The target, a DUF2239 domain-containing protein from Gammaproteobacteria: MNTQYLAIYHKEIISRGSLEDIIHQVKVFNSNIEPMVFEVETCRRIDFSWYGDGATVLANASTDNSQSSKRGRPKLGVKAKEVTLLPRHWEWLSTQKGGASSALRRLVDEAQKNASTEDVICGKQQQLDKFMLAFLGDDPGFEEASRALYRNSKVSFEAAIKSWPADIKDFVMSKFMEISDLHSGVMSA

The starting minibinder: MSDEEFEKHFRKYAPKLPPSEQKDFKKLLKEVMEYLEGKGSSESIEAFMDREYRMFRKFMRLEREKQ

Computed backbone of the complex, before any changes:
Amino acid sequence: MNTQYLAIYHKEIISRGSLEDIIHQVKVFNSNIEPMVFEVETCRRIDFSWYGDGATVLANASTDNSQSSKRGRPKLGVKAKEVTLLPRHWEWLSTQKGGASSALRRLVDEAQKNASTEDVICGKQQQLDKFMLAFLGDDPGFEEASRALYRNSKVSFEAAIKSWPADIKDFVMSKFMEISDLHSGVMSA
Amino acid sequence: MSDEEFEKHFRKYAPKLPPSEQKDFKKLLKEVMEYLEGKGSSESIEAFMDREYRMFRKFMRLEREKQ
């Protein structure tokens, strides 16, 4: 599955798809516009230069020119750093399958999987709030939408965004419901 | 993609557009179909075309509202 993105132009979604698809579609519509681009899953904004043709833009968005990350994932996987633990911790880790380093990696992986639901909710609320702020911060409904988001009030949130463009309402409601499901989803979701 | 496939998609969507936009849509459709051929996408062609059509309509509306 490819990472999915949105292109926002004049407060509306004008393209959705892979980064390659978005760049092609925007350039086909108008080679001179520079919409904001966000990752669908996380609502995080990505920045890159729209200068040039689609192939040039895609290359820049995928390389150092976009500054997306010079420290992209190392291909080989591990970095060494010094860590201080109690002697009994090192002793136990040393008895584990694969030795202390392997055991520690497994424990950290497990802990990351079990990050508290509250931390996940807060992170998702903050990302959605930043998303809305990026192009709707001056809209009359934004302040109440933000407050309703953080208190998980569907009724207030839906009312606050009522005047927003339909495609934006649909997207943020979808994201709101994902967060709301986490609040209640301890049951069996 | 064949000329028949192009005409199928054009006939499906073009009548829903104002006549003034049908020429622009025809150009867009050609570029999109050439892109899909080069890409070898596994996505449903119908789903992709429906999305392209909706986004084209939205973009044309946004541009006219600026004027």
């Amino acid at each position: 599955m490819n990472t999915q993105y949105l292109a926002i132009y004049h407060k509306e979604i004008i393209s959705r798809g892979s980064l390659e698809d978005i760049i092609h579609q925007v350039k086909v519509f108008n080679s001179n516009i520079e919409p904001m681009v966000f990752e669908v899953e996380t609502c995080r904004r990505i920045d890159f230069s729209w200068y040039g043709d689609g192939a040039t833009v895609l290359a820049n968005a995928s390389t150092d020119n976009s500054q997306s990350s010079k420290r992209g994932r190392p291909k080989l996987g591990v970095k060494a750093k010094e860590v201080t633990l109690l002697p009994r911790h090192w002793e136990w880790l040393s008895t584990q399958k694969g030795g202390a380093s392997s055991a520690l990696r497994r424990l950290v992986d497990e802990a990351q999987k079990n990050a508290s639901t509250e931390d996940v909710i807060c992170g998702k609320q903050q990302q959605l709030d930043k998303f809305m702020l990026a192009f709707l911060g001056d809209d009359p409904g934004f302040e109440e939408a933000s407050r309703a988001l953080y208190r998980n009030s569907k009724v207030s949130f839906e009312a606050a965004i009522k005047s927003w463009p339909a495609d934006i309402k649909d997207f943020v409601m979808s994201k709101f419901m994902e967060i709301s499901d986490l609040h209640s989803g301890v049951m069996s979701a | 993609m064949s000329d028949e496939e192009f005409e199928k998609h054009f006939r499906k969507y073009a009548p829903k557009l104002p006549p003034s936009e049908q020429k622009d849509f025809k150009k867009l459709l050609k570029e999109v179909m050439e892109y899909l051929e080069g890409k070898g996408s596994s996505e449903s062609i119908e789903a992709f075309m429906d999305r392209e059509y909706r986004m084209f309509r939205k973009f044309m509306r946004l541009e006219r509202e600026k004027q």

The site combined a helical face of the target (Glu20 to Phe29) with neighbouring strands and loops (including Tyr9 to Arg16). The binder's second helix lay along the helical face, while its third reached across target Phe29 to the strands. All structures and effects on binding described here came from computer prediction, not from experiment. Each mutant was built on the current lead, initially the starting design.

## Mutant 1: p.Met49Gly

With p.Met49Gly, predicted affinity was lower. Binder Met49, in the third helix, had no consistent contact with the target, yet the mutant could not be placed reliably. Glycine's flexibility may have destabilised the helix. The starting design remained the lead.

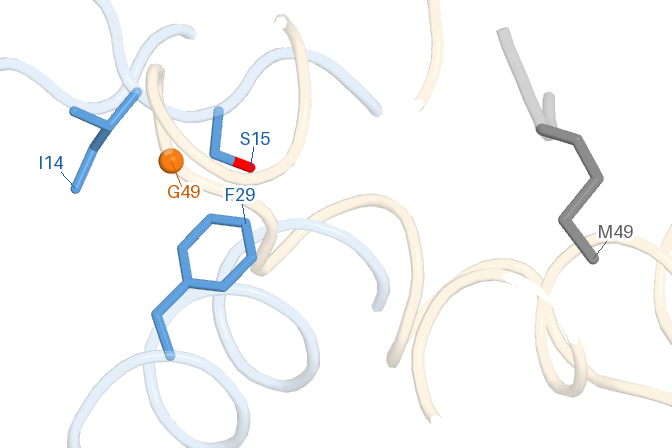
p.Met49Gly overlaid on the earlier pose, with the old side chain gray, the new one orange, and target Ile14, Ser15 and Phe29 blue. Throughout, dashed lines are the polar contacts of just the one model drawn; the text follows the consensus of the predictions, so the two can differ.

## Mutant 2: p.Leu28Lys and p.Ile62 for Leu62

Together, p.Leu28Lys and p.Leu62Ile were expected to give a much stronger binder. In the second helix, Lys28 kept leucine's contacts with target Val28 and Phe29 and added a hydrogen bond to the Phe29 backbone. Lysine can do both because its amine tips a long hydrocarbon stem. In the third helix, Leu62 had rested against target Glu12, whereas Ile62 met Tyr9 and His10. Neither mutation could be credited alone, and both were carried forward.

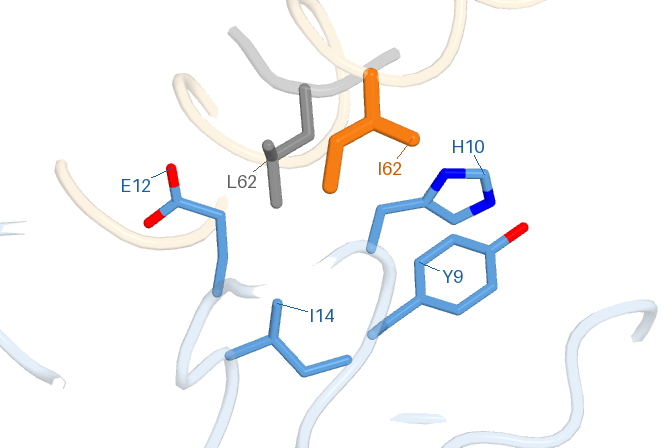
p.Leu62Ile beside target Tyr9, His10, Glu12 and Ile14.

## Mutant 3: p.Lys39Arg

The conservative p.Lys39Arg was inferior by the score. Arginine retained this loop residue's salt bridges to target Glu20 and Asp21 and added packing against Glu20. Farther away, binder Lys58 lost a salt bridge to target Glu12. The local contacts did not explain the decline, and Lys39 stayed.

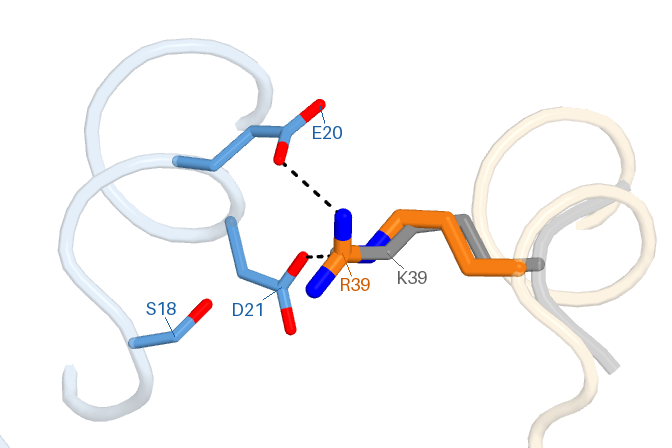
p.Lys39Arg with target Ser18, Glu20 and Asp21.

## Mutant 4: p.Leu36Arg

Predicted affinity was essentially unchanged by p.Leu36Arg. Binder Leu36, in the second helix, only grazed target Asp21, and arginine formed no lasting contact despite its complementary charge. The mutation was not kept.

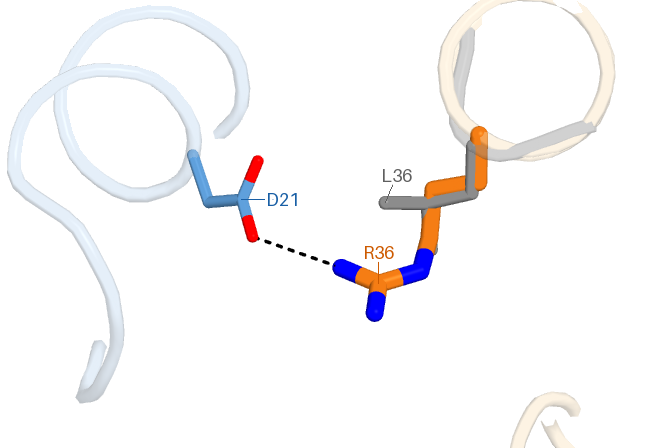
p.Leu36Arg near target Asp21.

## Mutant 5: p.Glu52Phe

The p.Glu52Phe mutant ranked better. In the third helix, binder Glu52 had hydrogen-bonded to target Gln25, whereas Phe52 lay against Phe29. Covering that aromatic ring was probably worth more than the polar bond, even though binder Met55 and Phe59 lost some packing. This became the current lead.

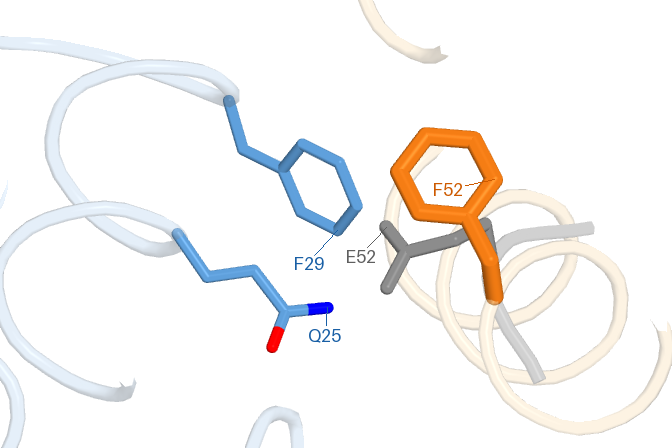
p.Glu52Phe with target Gln25 and Phe29.

## Mutant 6: p.Glu63Leu

Introducing p.Glu63Leu was expected to hurt. Binder Glu63, late in the third helix, brushed target Tyr9 and Asn30; leucine brushed only Asn30. Binder Phe59 regained contact with target Ile33, but Lys28 lost its backbone hydrogen bond. This polar edge may have offered leucine little to bury against, and the lead stood.

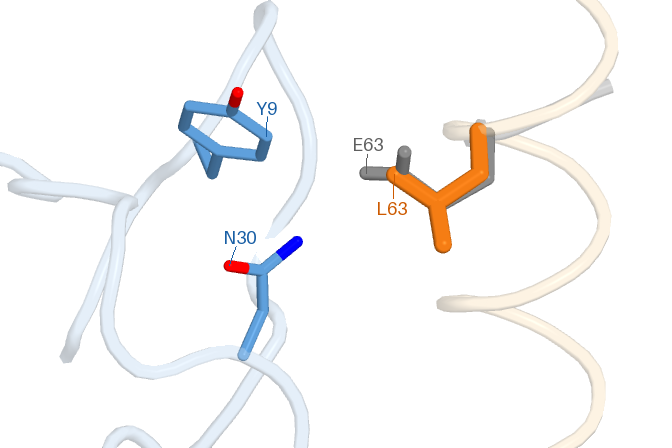
p.Glu63Leu near target Tyr9 and Asn30.

## Mutant 7: p.Lys28Leu and p.Glu31Lys

Combining p.Lys28Leu with p.Glu31Lys made predicted affinity far lower. Binder Leu28 kept only the contact with target Phe29, while position 31 exchanged packing against Val28 for a hydrogen bond to its backbone. Binder Tyr35 also let go of target Asp21, and Lys39 of Glu20, suggesting that the second helix had shifted. Either mutation could have been responsible, and both were dropped.

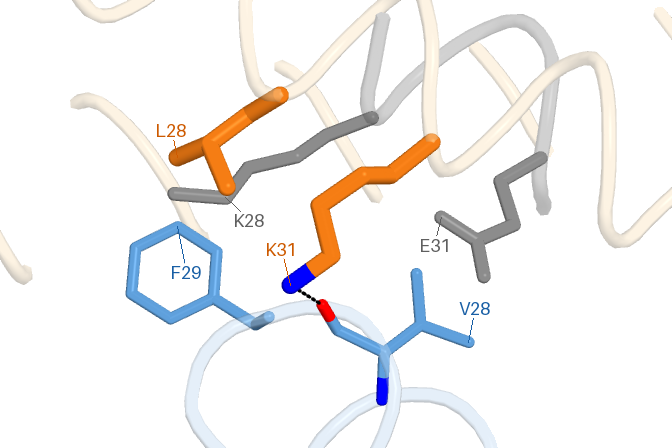
p.Lys28Leu and p.Glu31Lys beside target Val28 and Phe29.

## Mutant 8: p.Lys58Leu and p.Ile62Arg

The pair p.Lys58Leu and p.Ile62Arg ranked much worse. Binder Lys58 had touched target Glu12, hydrogen-bonded to the Ile13 backbone and formed a salt bridge with Asp167. Leucine could supply neither polar interaction, and arginine put a long, charged group where Ile62 had fitted against Tyr9, His10 and Glu12. No dependable binding arrangement emerged, so these explanations remained inferences. Neither mutation was kept.

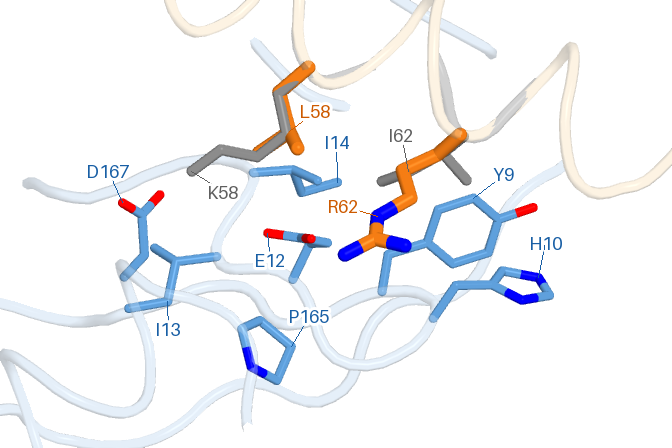
p.Lys58Leu and p.Ile62Arg overlaid on the earlier pose, with target residues including Tyr9, Glu12, Ile13 and Asp167.

## Mutant 9: p.Glu63Lys

The charge reversal p.Glu63Lys was expected to yield a weaker binder. Glutamate's light contacts with target Tyr9 and Asn30 disappeared, and binder Lys28 again lost its backbone hydrogen bond. Neither lysine nor leucine can accept a side-chain hydrogen bond, which may have mattered beside Tyr9. Glu63 stayed.

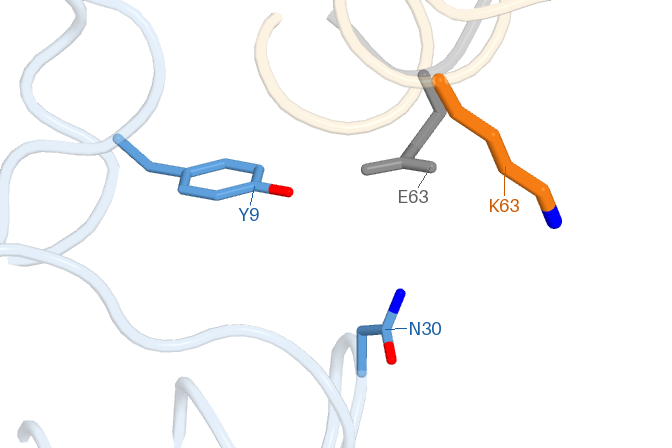
p.Glu63Lys near target Tyr9 and Asn30.

## Mutant 10: p.Phe52Ala and p.Lys66Arg

The mutant with p.Phe52Ala and p.Lys66Arg was markedly inferior by the score. Binder Ala52 scarcely reached target Phe29. Near the binder's C-terminus, Arg66 still rested against target His10 but lacked lysine's hydrogen bond to Tyr9. New contacts from binder Val32 and Arg51 apparently did not compensate. The two losses could not be separated, and the lead was unchanged.

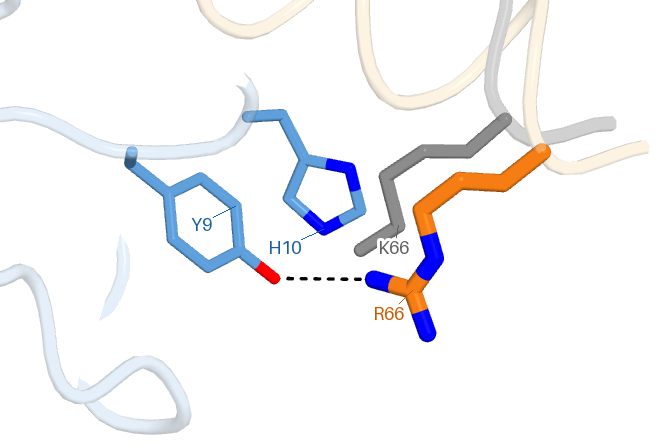
p.Lys66Arg with target Tyr9 and His10.

## Mutant 11: p.Val32Pro and p.Met55Val

Jointly, p.Val32Pro and p.Met55Val were expected to hurt badly. Binder Val32 had contacted target Val28, and Met55, in the third helix, had spanned Ile14, Ser15 and Phe29. The mutant's position on the target was uncertain. Proline may have kinked the second helix, or the short, branched valine may have fitted poorly at 55. Both were discarded.

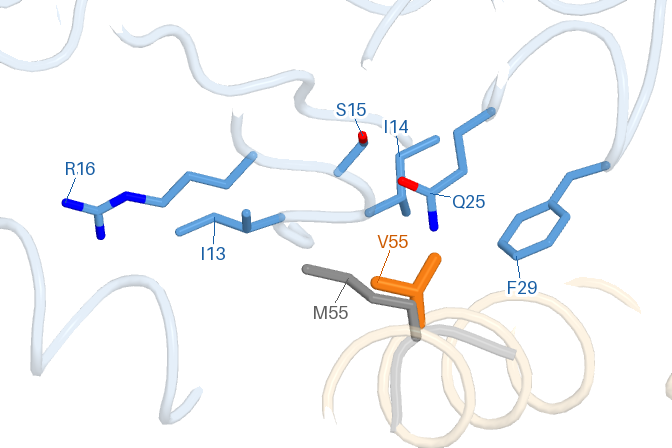
p.Met55Val overlaid on the earlier pose, with target residues including Ile14, Ser15 and Phe29.

## Mutant 12: p.Met55Asn

Predicted affinity was higher with p.Met55Asn. Binder Asn55 gave up methionine's contact with target Ser15, retained Ile14 and Phe29, and hydrogen-bonded to the Ile14 backbone. An amide suits an exposed strand edge, which plausibly explained the gain. Binder Phe59 also picked up target Tyr9 and Ile33, and Glu63 bonded to Tyr9. Lys28 lost its backbone hydrogen bond, so that bond appeared dispensable. This mutant became the current lead.

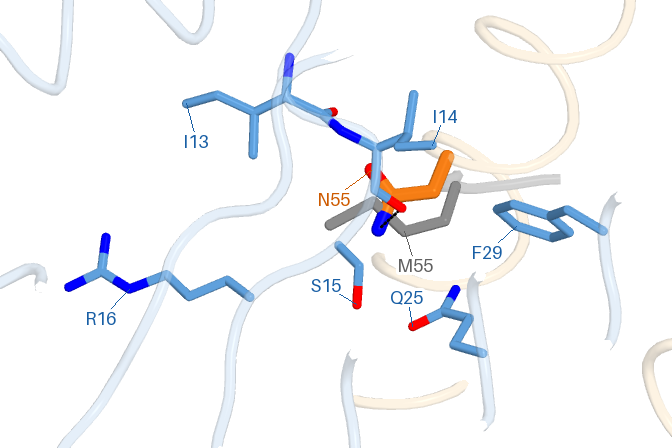
p.Met55Asn among target residues including Ile13, Ile14, Ser15 and Phe29.

## Mutant 13: p.Glu63Leu

On this new background, p.Glu63Leu ranked worse. Binder Glu63 now had a hydrogen bond to target Tyr9 to lose, and leucine made no persistent contact in its place. This supported a preference for an acceptor here, and glutamate was retained.

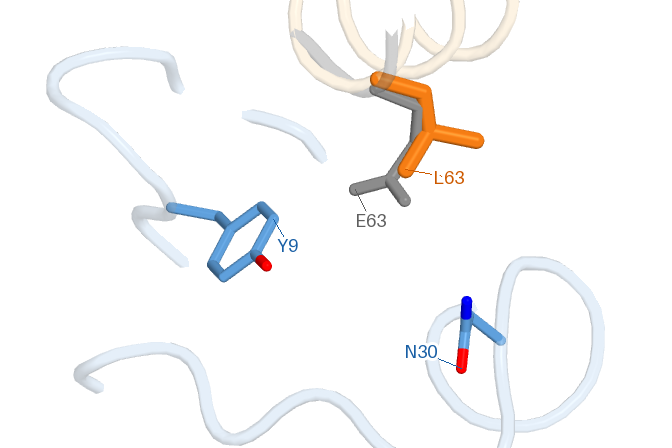
p.Glu63Leu with target Tyr9 and Asn30.

## Mutant 14: p.Leu36Pro

A far weaker binder was expected from p.Leu36Pro. Leucine's faint contact with target Asp21 vanished, binder Tyr35 lost both its packing and its hydrogen bond with Asp21, and Lys39 lost its salt bridge to Glu20. Since arginine had been tolerated at 36, proline probably acted by distorting the helix. The lead stood.

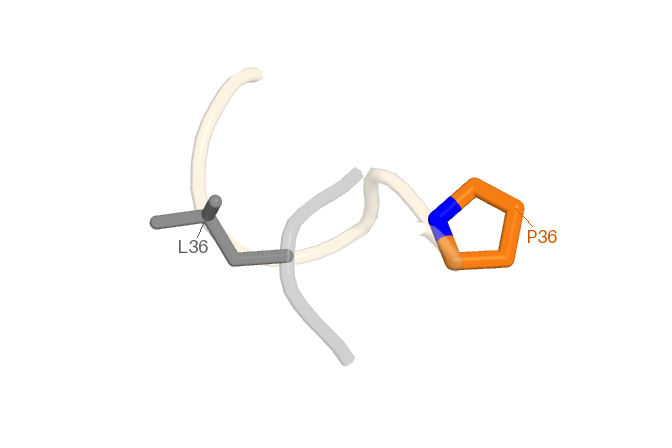
p.Leu36Pro with the old binder overlaid on the new pose and no target residue near enough to draw.

## Mutant 15: p.Phe56Tyr

The p.Phe56Tyr mutant ranked about level with the current lead. Either ring at this third-helix position lay against target Phe29, and the added hydroxyl found no partner on the target. Phe56 was kept.

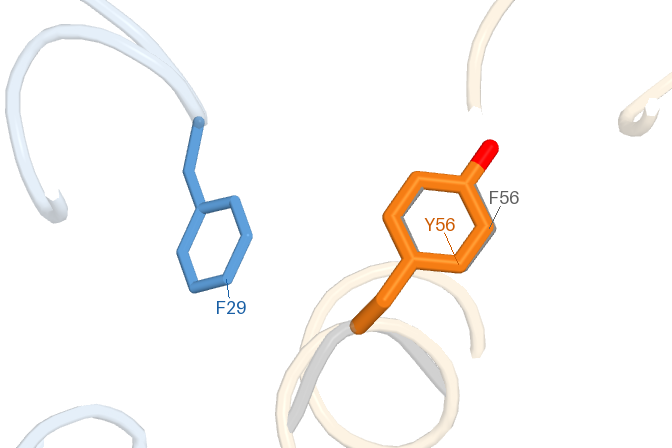
p.Phe56Tyr beside target Phe29.

## Mutant 16: p.Lys28Tyr and p.Ile62Leu

With p.Lys28Tyr and p.Ile62Leu, predicted affinity was much lower. Binder Tyr28 still contacted target Val28 and Phe29 and added a hydrogen bond to the Phe29 backbone. Leu62, like isoleucine, met Tyr9, His10 and Glu12. Binder Lys39 lost its salt bridge to target Glu20, but the contacts scarcely explained so large a decline. Neither mutation was isolated or kept.

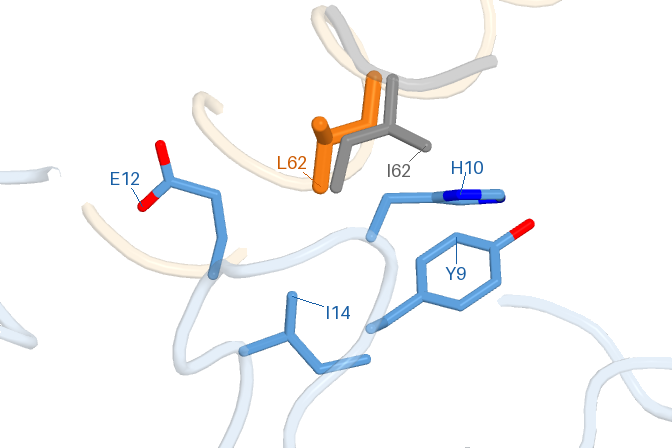
p.Ile62Leu beside target Tyr9, His10, Glu12 and Ile14.

## The design and its target

Mutant 12 was the best overall, carrying p.Leu28Lys, p.Glu52Phe, p.Met55Asn and p.Leu62Ile. It ranked far better than the start, and its interface was predicted with confidence.

Its sequence: MSDEEFEKHFRKYAPKLPPSEQKDFKKKLKEVMEYLEGKGSSESIEAFMDRFYRNFRKFMRIEREKQ

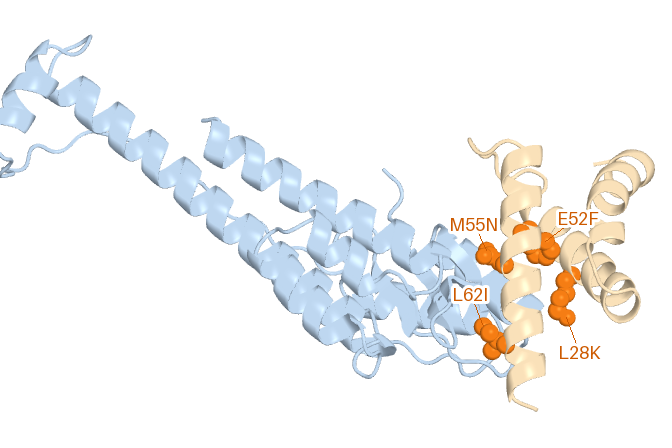
The final complex, with the target pale blue, the binder pale orange, and side chains that differ from the start as orange spheres.

The predictions favored aromatic cover for target Phe29, supplied by binder Phe52, Phe59 and either phenylalanine or tyrosine at 56. Along the target's strand, they favored hydrogen bonds to the backbone, from binder Asn55 to Ile14 and from Lys58 to Ile13. Binder Lys28 and Ile62 were favored as a pair, although their separate contributions remained unresolved.

Around this centre, the preferred design met target acids with basic side chains: Lys39 at Glu20 and Asp21, Arg54 and Lys58 at Asp167, and Arg61 at Glu12. Binder Tyr35 bonded to target Asp21, while Glu63 and Lys66 bonded to Tyr9. The predictions argued against glycine or proline in the helices, leucine or lysine at 63, and arginine at 39, even though it preserved the charge.